# Mutating a minibinder against a zinc finger CHC2-type domain-containing protein

The target is a zinc finger CHC2-type domain-containing protein from Bacillota.

Target sequence: MHAVNIFGLVKQLNIVDVINHYKITELKQRGRRWVARCPLPLHEDHSPSFIIFPDGKWKCFGCGEHGDATDLIAKVFNIKLIEAARMIARDFGIEVNKLLSPAVRRKIIQQAAQEAKKREKLEKAHETLSLLVRTINKTLVAGGYQAHYDFAELAIKVDYYEYLIECLLNKNTQIQVMALNSYESLF

Starting binder: MDDDDDDDDDDDDNDDDVPGIVILIRLLLKRGKFDENSPFPRYMRRRFGRRFDRALRRARALQ

Here is the predicted structure of the unmutated complex.
């Protein structure tokens, strides 16, 4: 029992409480089941076809979709499953790190802090480079012919700054880190 | 969570140009490419007015 899965912790929550918290649909109880109109964005449900079973799973008999509370939140809000699980855990006060050994918990917290700091740097670099490129483009367009002669180096460099912006948005971590290092060397 | 969209300047709706101008000036100062006697400051003052002067003061203060 080395690590507790966040999906497993969220799954222990009452799905009815999750649906009511986010006001996803109006549930009516029918015995041990709950019934509603389907809350999924691509399904216009004119009659109740969305059923929650006693085991905490749901199924829509109109569109055929099914899942647990995390699946439902992911589909309704159009987000990834892990993001949905984290949202539910946060909003319902689930302290995932309390269920792990102290050493594993400490490592997870350190890793999360490192990732948060890295994300902050990427966002700042992206914002700064975007403002820089916008300003150069405004200057070059407005400056006409004469500004071109005096700003030739900036005109050449704007392509490089746009390349760095693309690298910051790349899914590959090593490319992002190299772009961050290049960006930090500019100032 | 620090700033700086459209807050403390006394000027009009175009204050959102100032942060970009500050960044550009900082870049030129770092590279040793900022020359007060070149056409660059004249064009920037013509394009952005007093916003350029404000951005220049901020950029120098940040060195």
């Amino acid at each position: 029992m080395h690590a507790v899965n966040i999906f497993g912790l969220v799954k222990q929550l009452n799905i009815v409480d999750v649906i009511n918290h986010y006001k996803i649909t109006e549930l009516k109880q029918r015995g041990r089941r709950w019934v509603a109109r389907c809350p999924l964005p691509l399904h216009e449900d004119h009659s109740p076809s969305f059923i929650i079973f006693p085991d905490g799973k749901w199924k829509c008999f109109g569109c055929g979709e099914h899942g647990d509370a995390t699946d439902l939140i992911a589909k309704v809000f159009n987000i990834k499953l892990i993001e949905a699980a984290r949202m539910i855990a946060r909003d319902f006060g689930i302290e995932v790190n309390k269920l792990l050994s102290p050493a594993v918990r400490r490592k997870i917290i350190q890793q999360a802090a490192q990732e948060a700091k890295k994300r902050e740097k990427l966002e700042k670099a992206h914002e700064t480079l975007s403002l820089l490129v916008r300003t150069i483009n405004k200057t070059l367009v407005a400056g006409g012919y004469q500004a071109h002669y005096d700003f030739a180096e900036l005109a050449i460099k704007v392509d490089y700054y746009e390349y760095l912006i693309e690298c910051l948005l790349n899914k590959n971590t090593q490319i992002q880190v190299m772009a961050l290092n290049s960006y930090e060397s500019l100032f | 969570m620090d700033d700086d969209d459209d807050d403390d300047d006394d000027d009009d709706d175009n204050d959102d140009d100032v942060p970009g101008i500050v960044i550009l000036i900082r870049l030129l100062l770092k590279r040793g490419k900022f020359d007060e006697n070149s056409p660059f400051p004249r064009y920037m003052r013509r394009r952005f007015g007093r916003r350029f002067d404000r951005a220049l003061r901020r950029a120098r203060a940040l060195q």

All structures and binding effects here come from computation, not experiment.

## K30V + Y43N

Q: Binder K30 (helix 1) rests on target F187, and Y43 (helix 2) on target F151. Does K30V + Y43N bind less well than the reference, the best design so far?

A: No, it is predicted to bind about as well. Both replacements keep those contacts, so neither long side chain seems essential here. The starting design remains the reference.

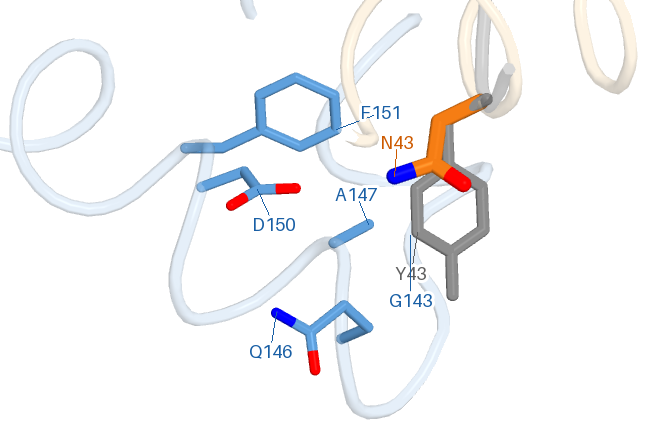
Y43N near target D150 and F151, with the old side chain gray, the new one orange and target residues blue. Here and below, any dashes link polar atoms that lie close in one sampled model; some don't hold up in repeat predictions, and the text doesn't count them.

## P19D + I23F + P39Y

Q: Binder P19 grazes target L131, I23 nestles against target T128, L131, L132 and F187, and P39 grazes target D150. What does P19D + I23F + P39Y do to binding?

A: It greatly weakens predicted binding. Despite new contacts elsewhere, binder F23 and L27 both lose target L132. The ring may be too bulky, though the proline replacements could also matter.

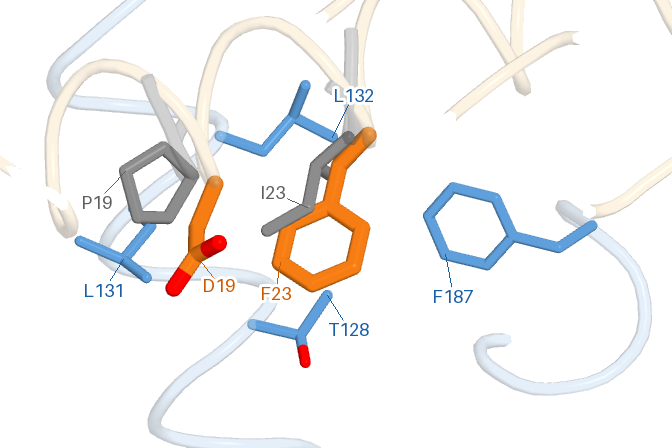
I23F and P19D with target T128, L131, L132 and F187.

## L27P + R47K

Q: Binder L27 touches target L132, Y161, L186 and F187, while R47 lies against target A142. Does L27P + R47K weaken binding?

A: Yes, sharply in the prediction, with no reliable placement of the binder. Proline lacks the backbone NH that a helix needs and probably distorts helix 1.

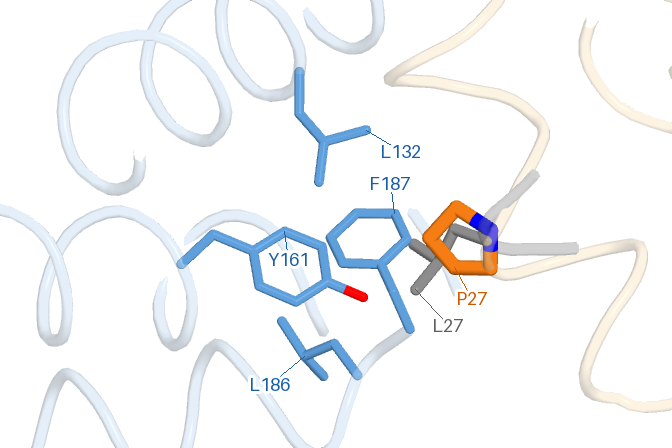
L27P on the reference pose, near target L132, Y161, L186 and F187.

## D17W + F40M

Q: Binder D17 forms a salt bridge with target K138, and F40 contacts target F151. Does D17W + F40M bind less well than the reference?

A: Yes, it is predicted to bind less well. W17 touches K138 but cannot pair with its charge. M40 meets target D150 and F151, while binder Y43 loses F151. Either loss could contribute.

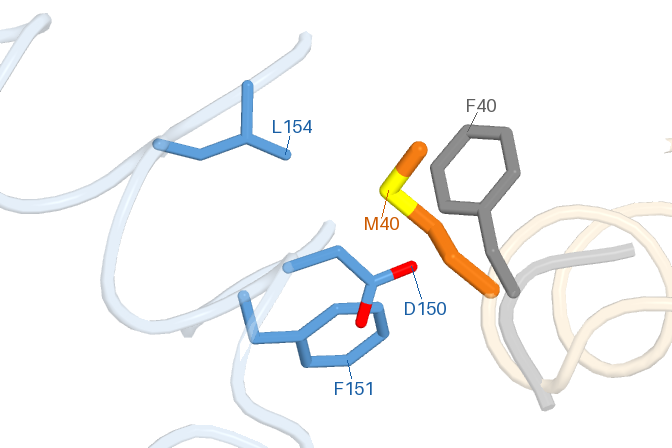
F40M with target D150, F151 and L154.

## D17V + L28S

Q: Besides binder D17's salt bridge to target K138, helix 1 offers L28, which brushes target L154. What does D17V + L28S do to binding?

A: Predicted binding falls steeply, and the binder's position becomes uncertain. Valine cannot form the salt bridge, and serine may support the helix less well than leucine.

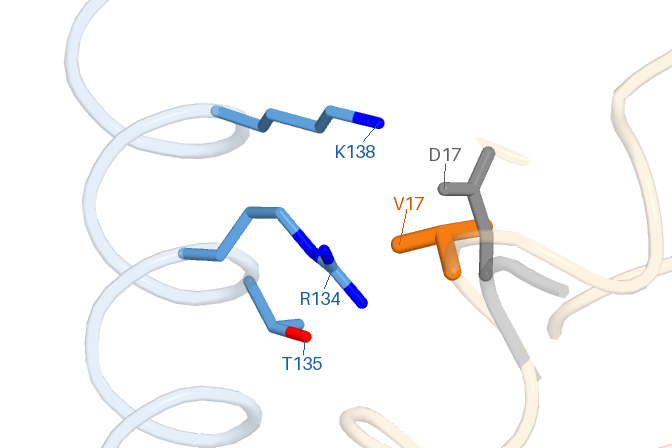
D17V near target R134, T135 and K138.

## G20W + R26Y + F40N

Q: Binder G20 lies close to target L131 and T135, R26 leans on target F187, and F40 on target F151. Does G20W + R26Y + F40N weaken binding?

A: Yes, severely in the model, which finds no dependable arrangement. Tryptophan may not fit where glycine sat, and asparagine is a poor hydrophobic partner for F151.

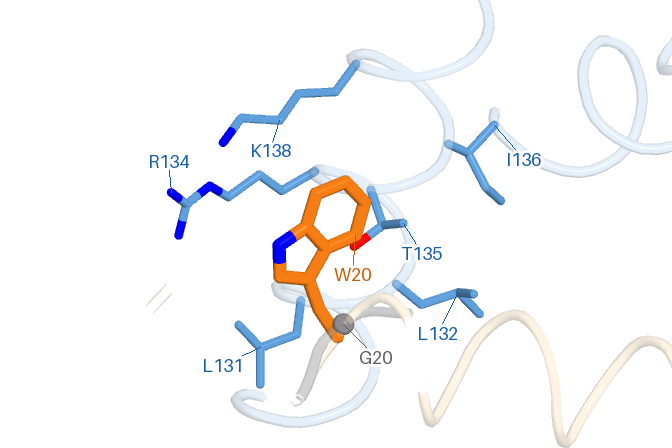
G20W on the reference pose, near target L131 and T135.

## L24F + R26N + R47E

Q: Binder L24 touches target L132 and L154, R26 touches target F187, and R47 touches target A142. Does L24F + R26N + R47E bind less well than the reference?

A: Yes, far less well by prediction. F24 reaches target T135, I136, T139 and L154, but N26 and E47 make no lasting contact. Binder L27 loses target L132 and Y161, and binder K33 loses its salt bridge to target E153. These losses may outweigh the gains, without implicating any one mutation.

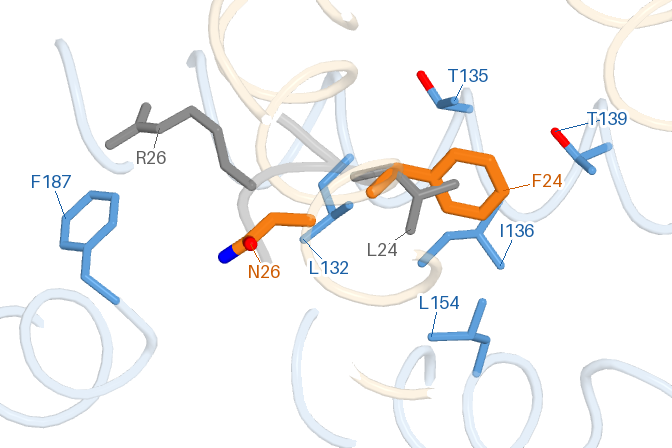
L24F and R26N with target L132, T135, I136, T139, L154 and F187.

## I21K + L28R

Q: Binder I21 and L28 only skim target T135 and L154, respectively. What does I21K + L28R do to binding?

A: It is expected to weaken binding greatly, and no clear pose emerges. Charges at these hydrophobic positions may be costly to bury or may unsettle the binder's fold.

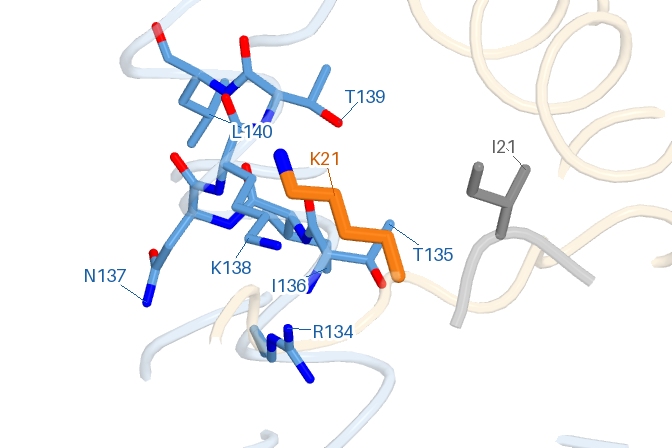
I21K on the reference pose, near target R134, T135 and K138.

## I21T + R31Q + K33L

Q: Binder I21 skims target T135, R31 sits near the like charge of target K157, and loop residue K33 pairs with target E153. Does I21T + R31Q + K33L weaken binding?

A: Yes, the predicted loss is large. Q31 hydrogen-bonds to the backbone of target L186, but L33 cannot keep the salt bridge, and T21 still only skims T135. Relieving the repulsion apparently fails to compensate.

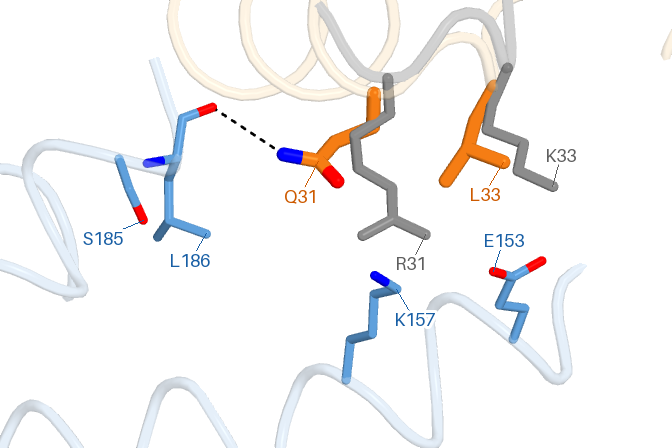
R31Q and K33L with target E153, K157, S185 and L186.

## I21E + K30H + R31L

Q: Binder I21 lies by target T135, K30 on target F187, and R31 near target K157. Does I21E + K30H + R31L bind less well than the reference?

A: Yes, predicted binding is much weaker, with no trustworthy pose. As with lysine and threonine, a polar residue at binder position 21 accompanies a steep drop, suggesting a hydrophobic preference.

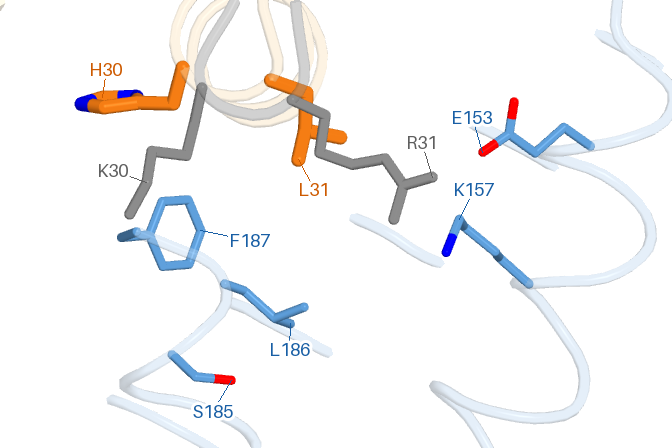
K30H and R31L near target K157, L186 and F187.

## L27Q + F40Y + F48V

Q: Binder L27 meets target L132, Y161, L186 and F187, F40 meets target F151, and F48 brushes target K138 and T139. What does L27Q + F40Y + F48V do to binding?

A: It weakens modelled binding drastically, leaving the placement unresolved. Glutamine's amide probably suits this hydrophobic patch poorly, though the helix 2 mutations may share the cost.

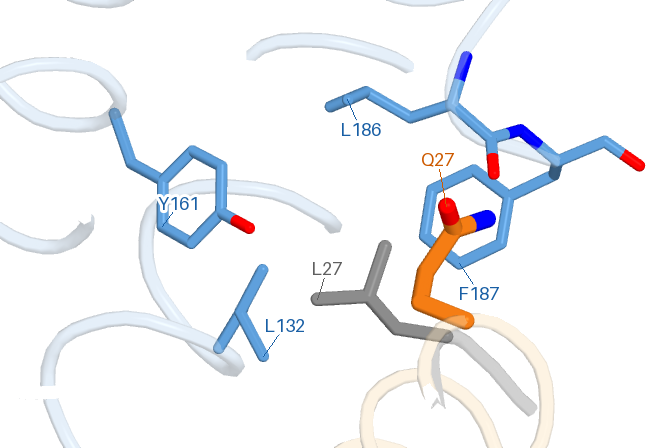
L27Q on the reference pose, near target L132, Y161, L186 and F187.

## I21L + F40L

Q: Binder I21 has only slight contact with target T135, and F40 rests on target F151. Does I21L + F40L weaken binding?

A: No, it strengthens predicted binding and becomes the reference. L21 settles against T135, and L40 touches both F151 and target L154. Binder L24 gains target I136 and F48 closes on target K138 and T139, although L27 loses target Y161. The leucines may seat the helices more snugly while staying hydrophobic.

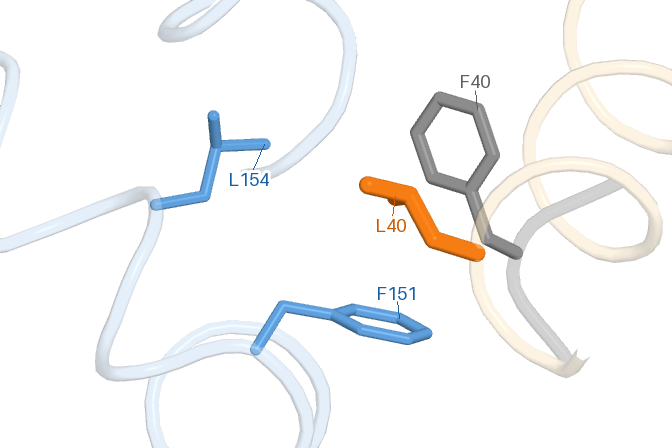
F40L with target F151 and L154.

## I23N + P39I + F48E

Q: Binder I23 contacts target T128, L131, L132 and F187, P39 grazes target F151, and F48 contacts target K138 and T139. Does I23N + P39I + F48E bind less well than the reference?

A: Yes, much less well in the prediction, which cannot place it reliably. Making two hydrophobic contact residues polar is the likely cause.

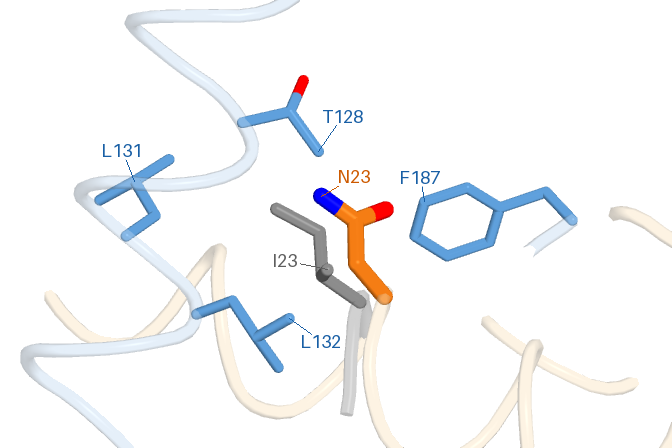
I23N on the reference pose, near target T128, L131, L132 and F187.

## G20D + I23D + L24E

Q: Binder G20 skims target L131 and T135, I23 fills the patch around target L132 and F187, and L24 touches target L132 and I136. What does G20D + I23D + L24E do to binding?

A: Computed binding drops sharply, with no convincing pose. The clustered acids would have to shed water against a largely nonpolar surface and probably repel one another.

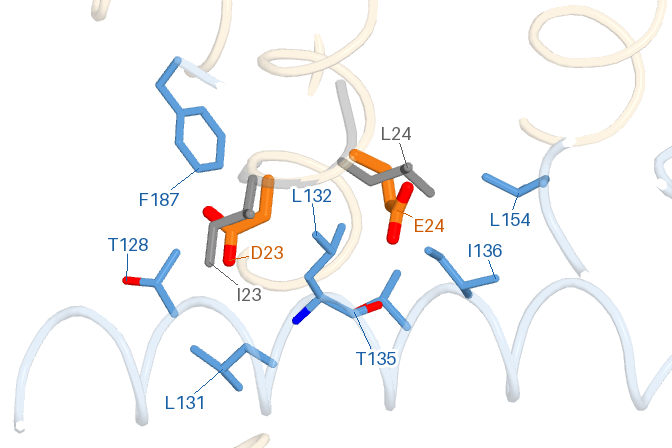
I23D and L24E on the reference pose, near target L132, I136 and F187.

## D16P + L24F + R47A

Q: Binder D16 has no lasting target contact, L24 touches target L132 and I136, and R47 touches target A142. Does D16P + L24F + R47A weaken binding?

A: No, it is predicted to strengthen binding and becomes the reference. F24 spans target L132, T135, I136 and L154. P16 rests on target R134, which gains a salt bridge from binder D17, while A47 only grazes the target. Binder K30 gains a hydrogen bond to target F187's backbone, Y43 trades target T139 for G143, and L40 loses target L154.

The ring plausibly fills its hydrophobic site better. However, L24F also appears in a much poorer variant, so its value may depend on the accompanying mutations.

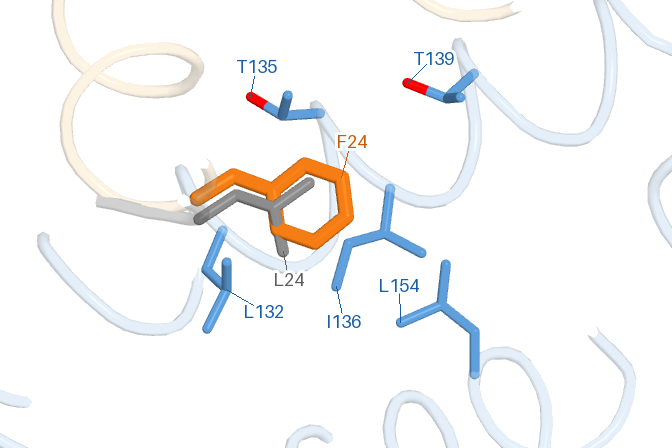
L24F with target L132, T135, I136, T139 and L154.

## E36P + F52Y

Q: Neither binder E36 (loop) nor F52 (helix 3) consistently touches the target. Does E36P + F52Y bind less well than the reference?

A: No, predicted binding is about equal, and the reference stays. Binder L27 regains target L132, but both new residues remain off the interface, which probably explains the small effect.

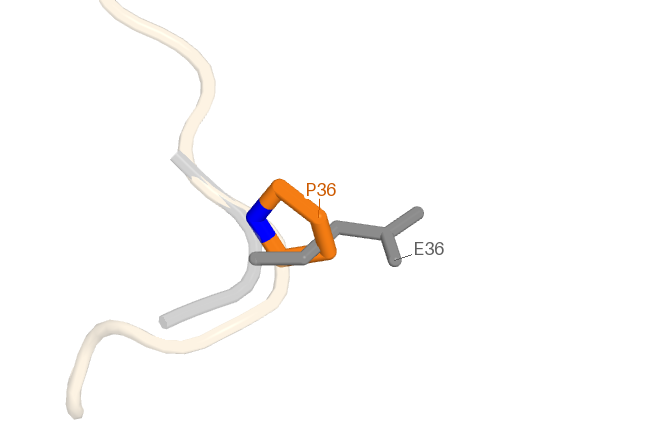
E36P, with no target residue close enough to be drawn.

## What the predictions favor

The best design carries D16P + I21L + L24F + F40L + R47A. It is predicted to bind far better than the start, with a confidently modelled interface.

Final binder: MDDDDDDDDDDDDNDPDVPGLVIFIRLLLKRGKFDENSPLPRYMRRAFGRRFDRALRRARALQ

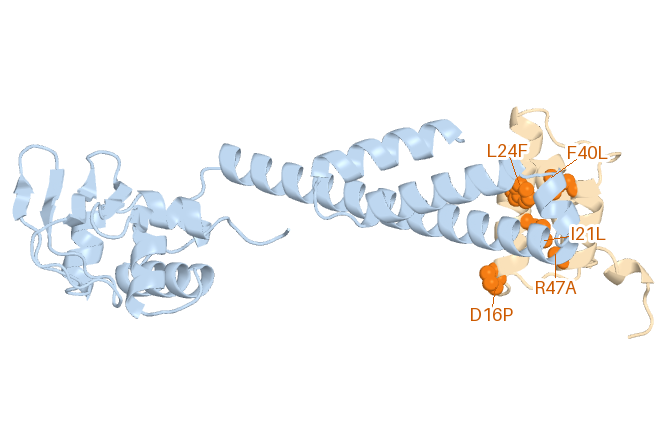
The final complex, with the target pale blue, the binder pale orange and side chains that differ from the start as orange spheres.

No mutation is tested alone, so individual preferences are inferences. The predictions favor a hydrophobic face on binder helix 1: I23 against target T128, L131, L132 and F187, F24 against target L132, T135, I136 and L154, L21 on target T135, and L27 on target F187. On helix 2, they favor L40 and Y43 by target F151, with M44 on target T139 and F48 on target T135 and K138.

Polar contacts belong around this core: binder D17 pairs with target R134 and K138, K30 bonds to target F187's backbone, and Y43 to target D150. Binder positions 30 and 43 nevertheless tolerate substitution in the starting design.

The predictions argue against polar or charged residues at binder positions 21, 23, 24 and 27, bulky rings at 20 or 23, proline in the middle of helix 1, and removing the acid at 17.